# Changing a minibinder against an SRPBCC domain-containing protein

The target is an SRPBCC domain-containing protein from Bacillales.

Target sequence: MSKMISKTDGNILILEREFNAPKDLVFNAFSKPEQLTQWWGPSGWVLTSCSLNFTVDGTWYYCTKCTDINQGDFYGIESWGIGVYTEIIEGEKIVYTDYFSNAHGNESDKMPSTKITLTFEEIGGKTKLINRAEYGSAEALKTVLEMGVEQGISETWDRLDNHLDAIRKQ

Starting binder: QRRRERERMIRGIVFLVREEMPPVLEEMSEELGIDLAALSDEELEEVIEEHAKDFLAPIIGANYGFSVEELLRQFRRR

Modelled complex:
């Protein structure tokens, strides 16, 4: 299992990891709602709602729910998010803006948002996934780093790795 | 050392909910019956400490989530 590499540049967090799968399989894990529901979320959280319109200007409206009783007061709590796709290059690149949401499903035009650029580079039958996250400010990035965003993404990408392994064994 | 990390975490949450997450602040104000936007930073910190899971839940899923284990460590008490 390859280790995630983390870098920061001002308000930008760059995460990268190699996955033992061809890039089309890794890309489809992000673009197919039936796949996202198998792996998305930090350890102990599952994607329980996934409304995905995978096209430029399309939306991804989603809910993760804590199913791990060992996480105490978080057990049963839901977290809602909305993504809006701004660029898609099949097998190569996905760009979306991710917004904080509440249980009413509203996005806020006034909310600072995170711009996510995913790139997929195939190297020797494996895929290097690069996640470039642009936060509203360097202070916002510092805050989310202190709250453990790198560990949460690492947990999520471990689940992606397991999902890809399961697909390949079929 | 641990106390300083917790204080930084709580100030970070205050920053996020005021500057980045107004809908969360509005929703919590309704649930608690308190105008949270009117509180001082110190007063809001106290509310956040008491209700940490509710302020953190919207953040967990939005950006691939955060490590809940790390967050729980900051809020555990002896």
């Amino acid at each position: 299992m390859s280790k995630m590499i983390s870098k920061t540049d001002g308000n930008i967090l760059i995460l990268e990891r190699e996955f033992n799968a061809p890039k089309d399989l890794v890309f489809n894990a992000f673009s197919k709602p039936e796949q996202l529901t198998q792996w998305w979320g930090p350890s102990g959280w599952v994607l329980t709602s996934c409304s995905l319109n995978f096209t430029v200007d399309g939306t991804w409206y989603y809910c993760t729910k804590c199913t791990d009783i060992n996480q105490g007061d978080f057990y049963g709590i839901e977290s809602w998010g909305i993504g809006v796709y701004t660029e898609i290059i099949e097998g190569e690149k996905i760009v979306y803006t991710d917004y904080f949401s509440n249980a009413h499903g509203n996005e806020s035009d006034k909310m600072p948002s995170t711009k996510i650029t995913l790139t997929f580079e195939e190297i020797g039958g494996k895929t290097k996934l690069i996640n470039r996250a642009e936060y509203g400010s360097a202070e916002a990035l510092k805050t989310v780093l202190e709250m453990g965003v790198e560990q949460g993404i690492s947990e999520t990408w471990d689940r992606l790795d397991n999902h890809l392994d399961a697909i390949r064994k079929q | 050392q641990r106390r300083r990390e917790r204080e930084r975490m709580i100030r970070g949450i205050v920053f996020l909910v005021r500057e980045e997450m107004p809908p969360v602040l509005e929703e919590m104000s309704e649930e608690l019956g308190i105008d949270l936007a009117a509180l001082s930073d110190e007063e809001l910190e106290e509310v956040i400490e008491e209700h940490a899971k509710d302020f953190l839940a919207p953040i967990i899923g939005a950006n691939y989530g955060f490590s809940v284990e790390e967050l729980l460590r900051q809020f555990r008490r002896r």

All structures and outcomes here are computed, with nothing measured in a lab.

## N63P

What does N63P, in a binder loop, do to affinity for the target?

Result: It raises predicted affinity. The asparagine hydrogen-bonds to target T114, whereas proline rests against target D98, F100 and S113. A compact ring may suit this partly aromatic surface, and proline may also stiffen the loop. This candidate becomes the running best.

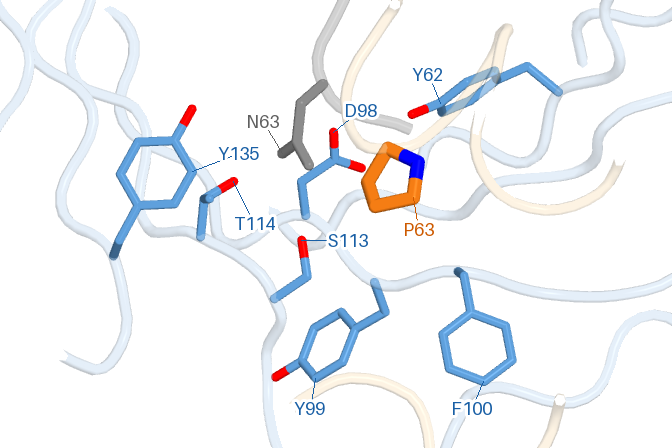
N63P near target D98, F100, S113 and T114, with the old side chain gray, the new one orange and the target's residues blue. Only one of the repeated predictions is pictured each time, with dashes for its possible hydrogen bonds; the text follows the consensus of the predictions, so the two can differ.

## E27V and L72I

Is the variant with E27V in helix 2 and L72I in helix 4 worth pursuing?

Result: No, it is predicted to bind worse. Valine cannot make glutamate's hydrogen bond to target N102, and binder P23 and V24 lose target F100. Isoleucine keeps leucine's contacts with target Q71 and F74. Helix 2 looks the likelier culprit, though neither change is tested alone. Both are dropped.

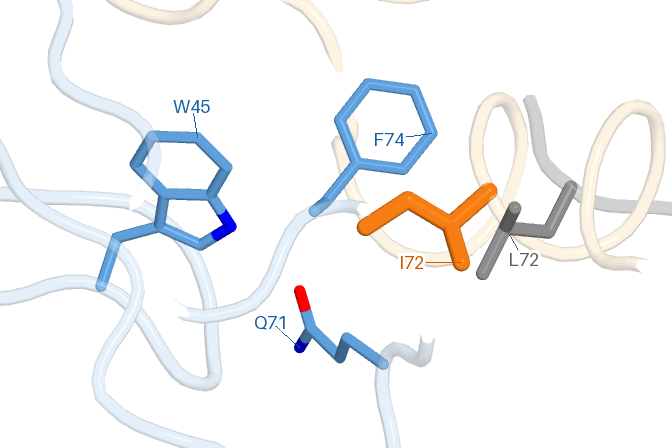
L72I beside target W45, Q71 and F74.

## P23D and Q74Y

Would you rate P23D in helix 2, with Q74Y in helix 4, as positive, negative or null for affinity?

Result: Negative, by prediction. Position 23 trades target F100 and S108 for K110 and M111, hydrogen-bonding to the latter's backbone. Position 74 has no lasting contact as either residue. These contacts do not settle the cause, and both changes are discarded.

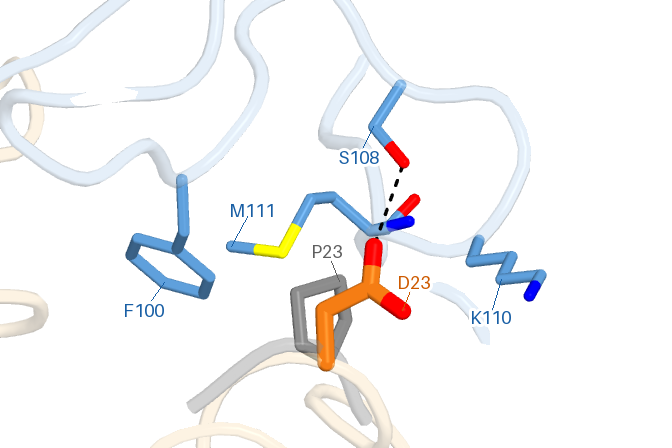
P23D among target F100, S108, K110 and M111.

## P58M and L72R

If you tried P58M in helix 3 with L72R in helix 4, what would you anticipate?

Result: A decline in predicted binding, with no reliable placement of the binder. Beforehand, the backbone at 58 hydrogen-bonds to target S79, and binder L72 lies against target Q71 and F74. A charged arginine may suit that spot poorly, but no new contacts are available to check. Neither change is kept.

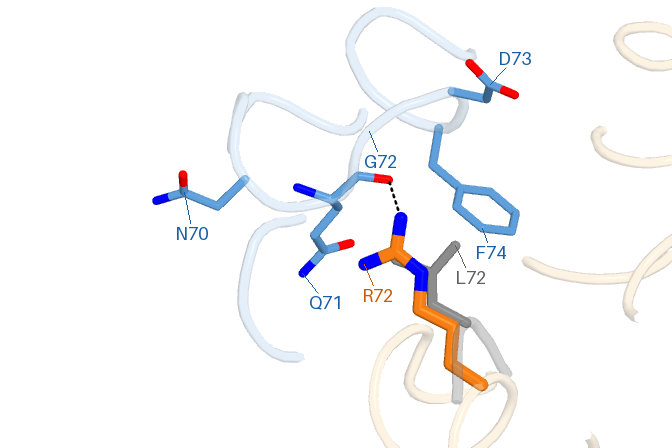
L72R near target Q71, D73 and F74.

## G12M and A62D

Is binding lower or higher after G12M in helix 1 and A62D in the loop following helix 3?

Result: Lower, as modelled. Methionine meets target T143 and M147, which glycine only grazes. Aspartate hydrogen-bonds to target Y62, but gives up alanine's backbone bond to target S79 and approaches the negative target D98. Repulsion may contribute, though the binder also shifts and neither change is isolated. Both are dropped.

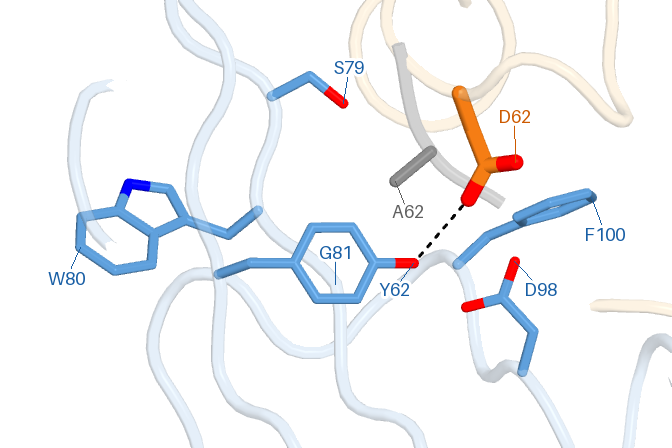
A62D among target Y62, S79, D98 and F100.

## Y64D and L72R

In a word or two, what is the consequence of the loop change Y64D with L72R?

Result: Steep decline, in prediction. The binder cannot be placed with confidence. The tyrosine lies against target Y135 and V144 and the leucine against target Q71 and F74, so two largely nonpolar side chains become charged at once. Either could be responsible, and the running best stands.

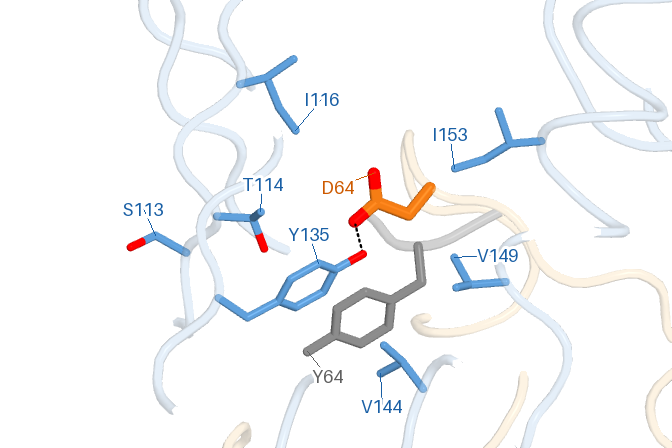
Y64D near target Y135, V144 and V149.

## E20K and P58M

What do E20K in helix 1 and P58M do to affinity?

Result: They raise predicted affinity greatly. Position 20 leaves target A140 and, now positive, forms a salt bridge with target E146. Position 58 exchanges its backbone bond to target S79 for nonpolar contact with target M111. The binder resettles, and its R6 pairs with target D73. Charge matching and packing may both help, but the credit cannot be divided. Both changes enter the running best.

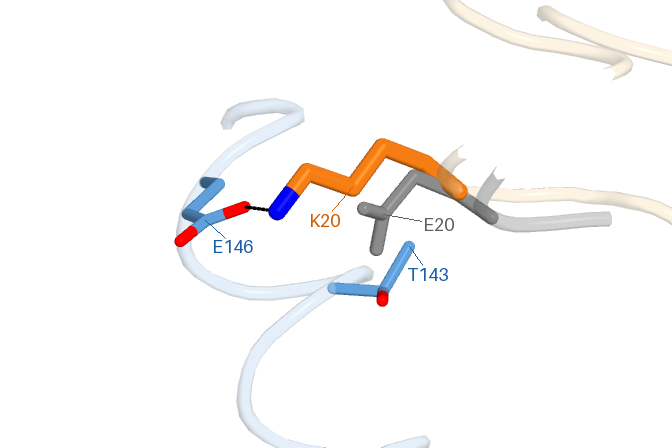
E20K near target T143 and E146, with the old binder laid onto the new pose.

## P23D

Is P23D alone worth pursuing?

Result: Not for binding, which is predicted to be about the same. Aspartate keeps proline's contacts with target M111 and P112 and adds target K110. Even an oppositely charged neighbor brings no clear gain, so proline stays.

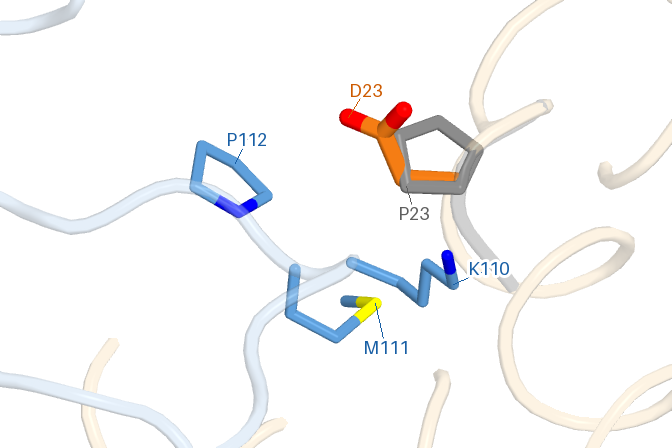
P23D beside target K110, M111 and P112.

## F66L

How would you rate the loop change F66L for affinity?

Result: Null, most likely, by prediction. Phenylalanine touches target V144, M147 and V149, and leucine retains the last two. This greasy patch apparently does not require an aromatic ring. The running best keeps F66.

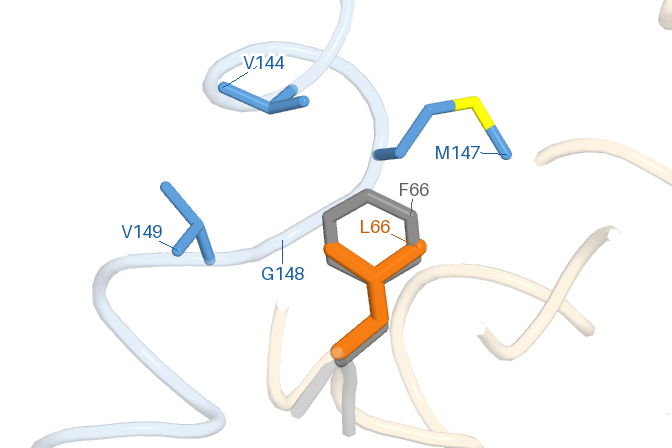
F66L against target V144, M147 and V149.

## V68A

If you tried V68A in helix 4, what would you anticipate?

Result: An improvement in predicted binding. Alanine touches the same target residues as valine: W45, Q71 and F74. Elsewhere, binder M21 reaches target M147 and binder E69 reaches target Q71. The smaller side chain may fit more easily, and alanine favors helices, but the contacts alone give no clear explanation. V68A joins the running best.

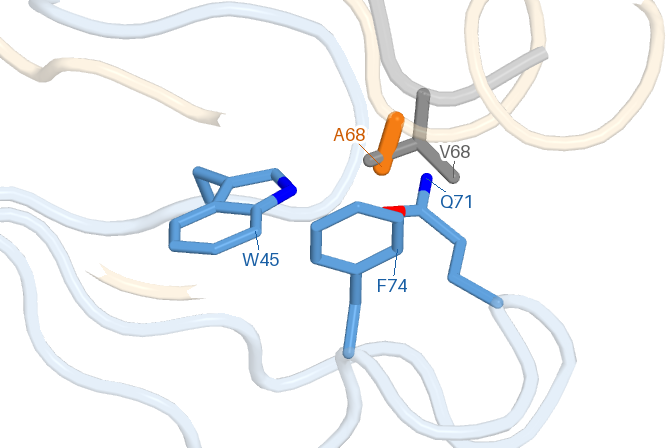
V68A against target W45, Q71 and F74.

## F66Q and L71F

Is binding lower or higher after F66Q together with L71F in helix 4?

Result: Much lower, as modelled. Glutamine keeps target M147 and gains G148, but loses V144 and V149. Phenylalanine at 71 keeps leucine's partners, target F74 and M147. Since leucine is tolerated at 66, polarity there is a plausible cause, although extra bulk at 71 could also matter. Neither is kept.

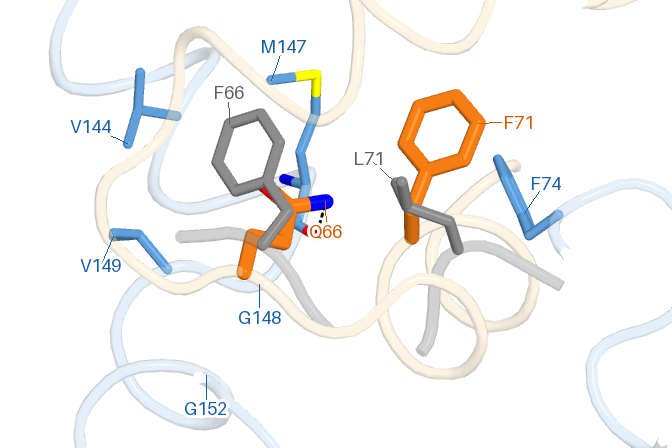
F66Q and L71F near target F74, V144, M147 and V149.

## Y64G and S67P

In a word or two, what follows from the loop changes Y64G and S67P?

Result: Sharp decline, in prediction. Glycine gives up tyrosine's contacts with target F100, Y135 and V144, only brushing D98. Proline loses serine's hydrogen bond to target E155 and scarcely reaches G152. The binder shifts, perhaps because two of its loop's holds vanish together. Both changes are discarded.

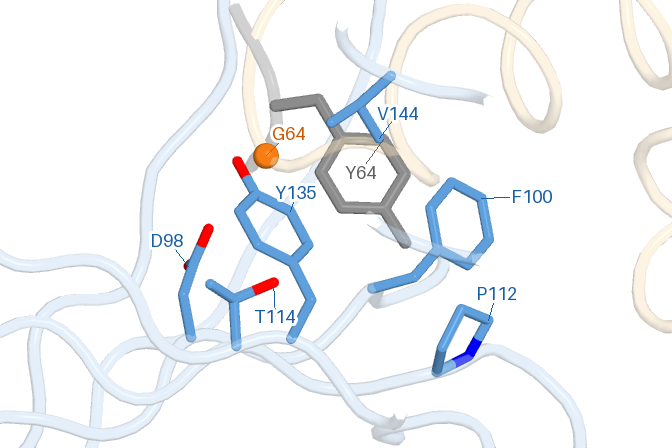
Y64G near target D98, F100, Y135 and V144.

## P23D with A68 in place

What does P23D do to affinity now that the binder carries A68?

Result: It leaves predicted affinity essentially unchanged. Aspartate again adds target K110 to M111 and P112, suggesting that this position accepts either side chain in the present pose. Proline stays.

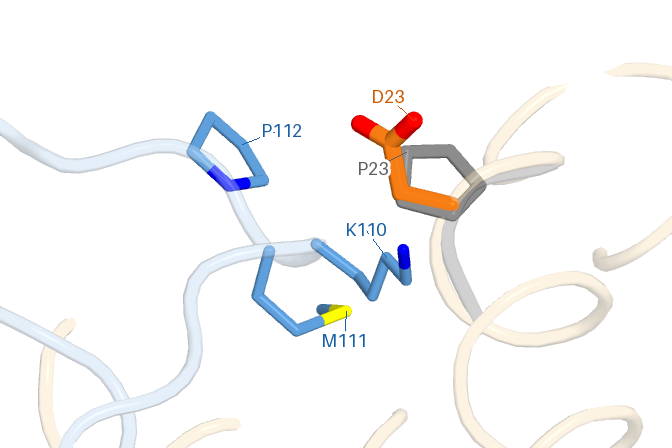
P23D next to target K110, M111 and P112.

## Y64D

Is Y64D alone worth pursuing?

Result: No, it is predicted to bind far worse. Aspartate loses target F100, Y135 and V144 and makes only glancing contact with target W40, N131 and I153. The binder's nearby A62 also loses its backbone bond to target S79. This single change suggests that a short, charged side chain cannot replace a large ring in these nonpolar surroundings. Y64 stays.

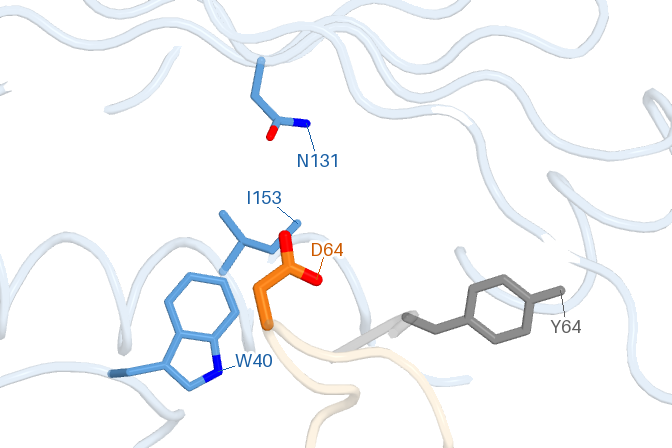
Y64D near target W40, N131 and I153, with the old binder laid onto the new pose.

## Q74Y

How would you rate Q74Y alone for affinity?

Result: Probably null, as computed. Glutamine now hydrogen-bonds to the backbone of target E146. Tyrosine instead lies against target E146 and M147, while binder K20 loses its salt bridge. The gains and losses may cancel, and Q74 stays.

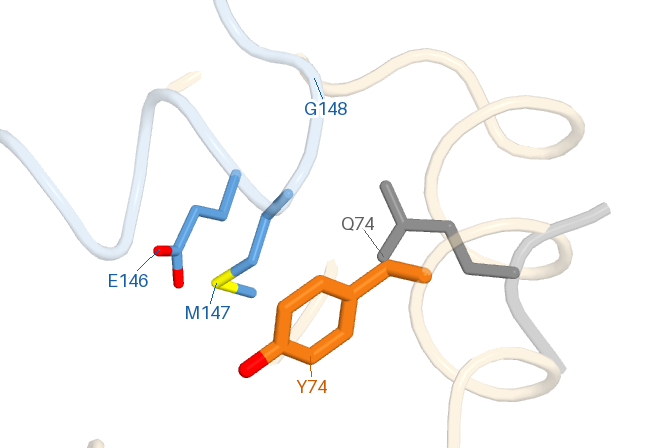
Q74Y beside target E146, M147 and G148.

## E26L

If you tried E26L in helix 2, what would you anticipate?

Result: A decline in predicted binding. Both side chains touch target K110, but only glutamate complements its charge, which may explain the loss. Binder A62 also loses target W80, and binder P63 loses target G81 and F100. E26 stays.

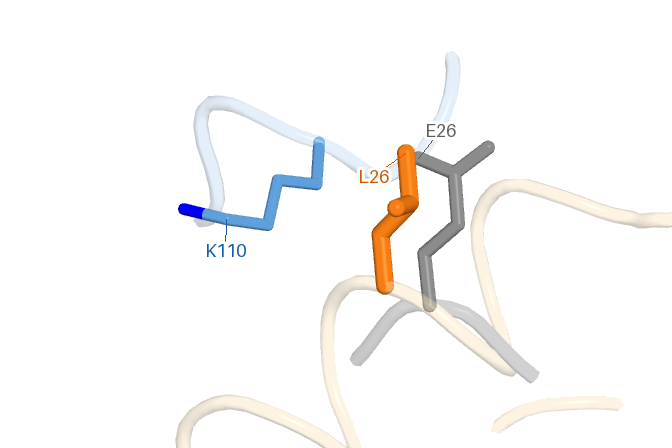
E26L beside target K110.

## What this target wants from a binder

The best design overall carries E20K, P58M, V68A and N63P. It has a confidently modelled interface and is predicted to bind far better than the start.

Final binder: QRRRERERMIRGIVFLVREKMPPVLEEMSEELGIDLAALSDEELEEVIEEHAKDFLAMIIGAPYGFSAEELLRQFRRR

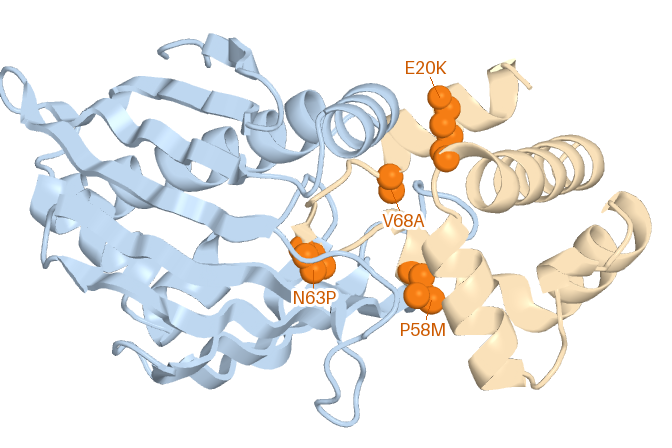
The whole final complex, with the target pale blue, the binder pale orange and the side chains that differ from the start as orange spheres.

The predictions favor a mostly nonpolar binder loop: proline at 63 against target F100, tyrosine at 64 against target F100, Y135 and V144, and phenylalanine or leucine at 66 against target M147 and V149. On either side, backbone bonds from binder A57 and A62 hold target S79, and binder S67 bonds to target E155.

In helix 4 they favor a small alanine at 68, with leucines at 71 and 72 around target F74. Around this core they favor complementary charges, with binder K20 facing target E146, binder R6 facing target D73, and binder E26 and E30 facing target K110. The benefit of K20 is seen only together with M58, which meets target M111. Binder positions 23 and 74 tolerate the alternatives tried singly.

The predictions argue most clearly against aspartate at binder position 64, and also against leucine at 26. Aspartate at 62, glycine at 64, glutamine at 66, proline at 67 and arginine at 72 deserve caution too, though each fares poorly only in combination with another change.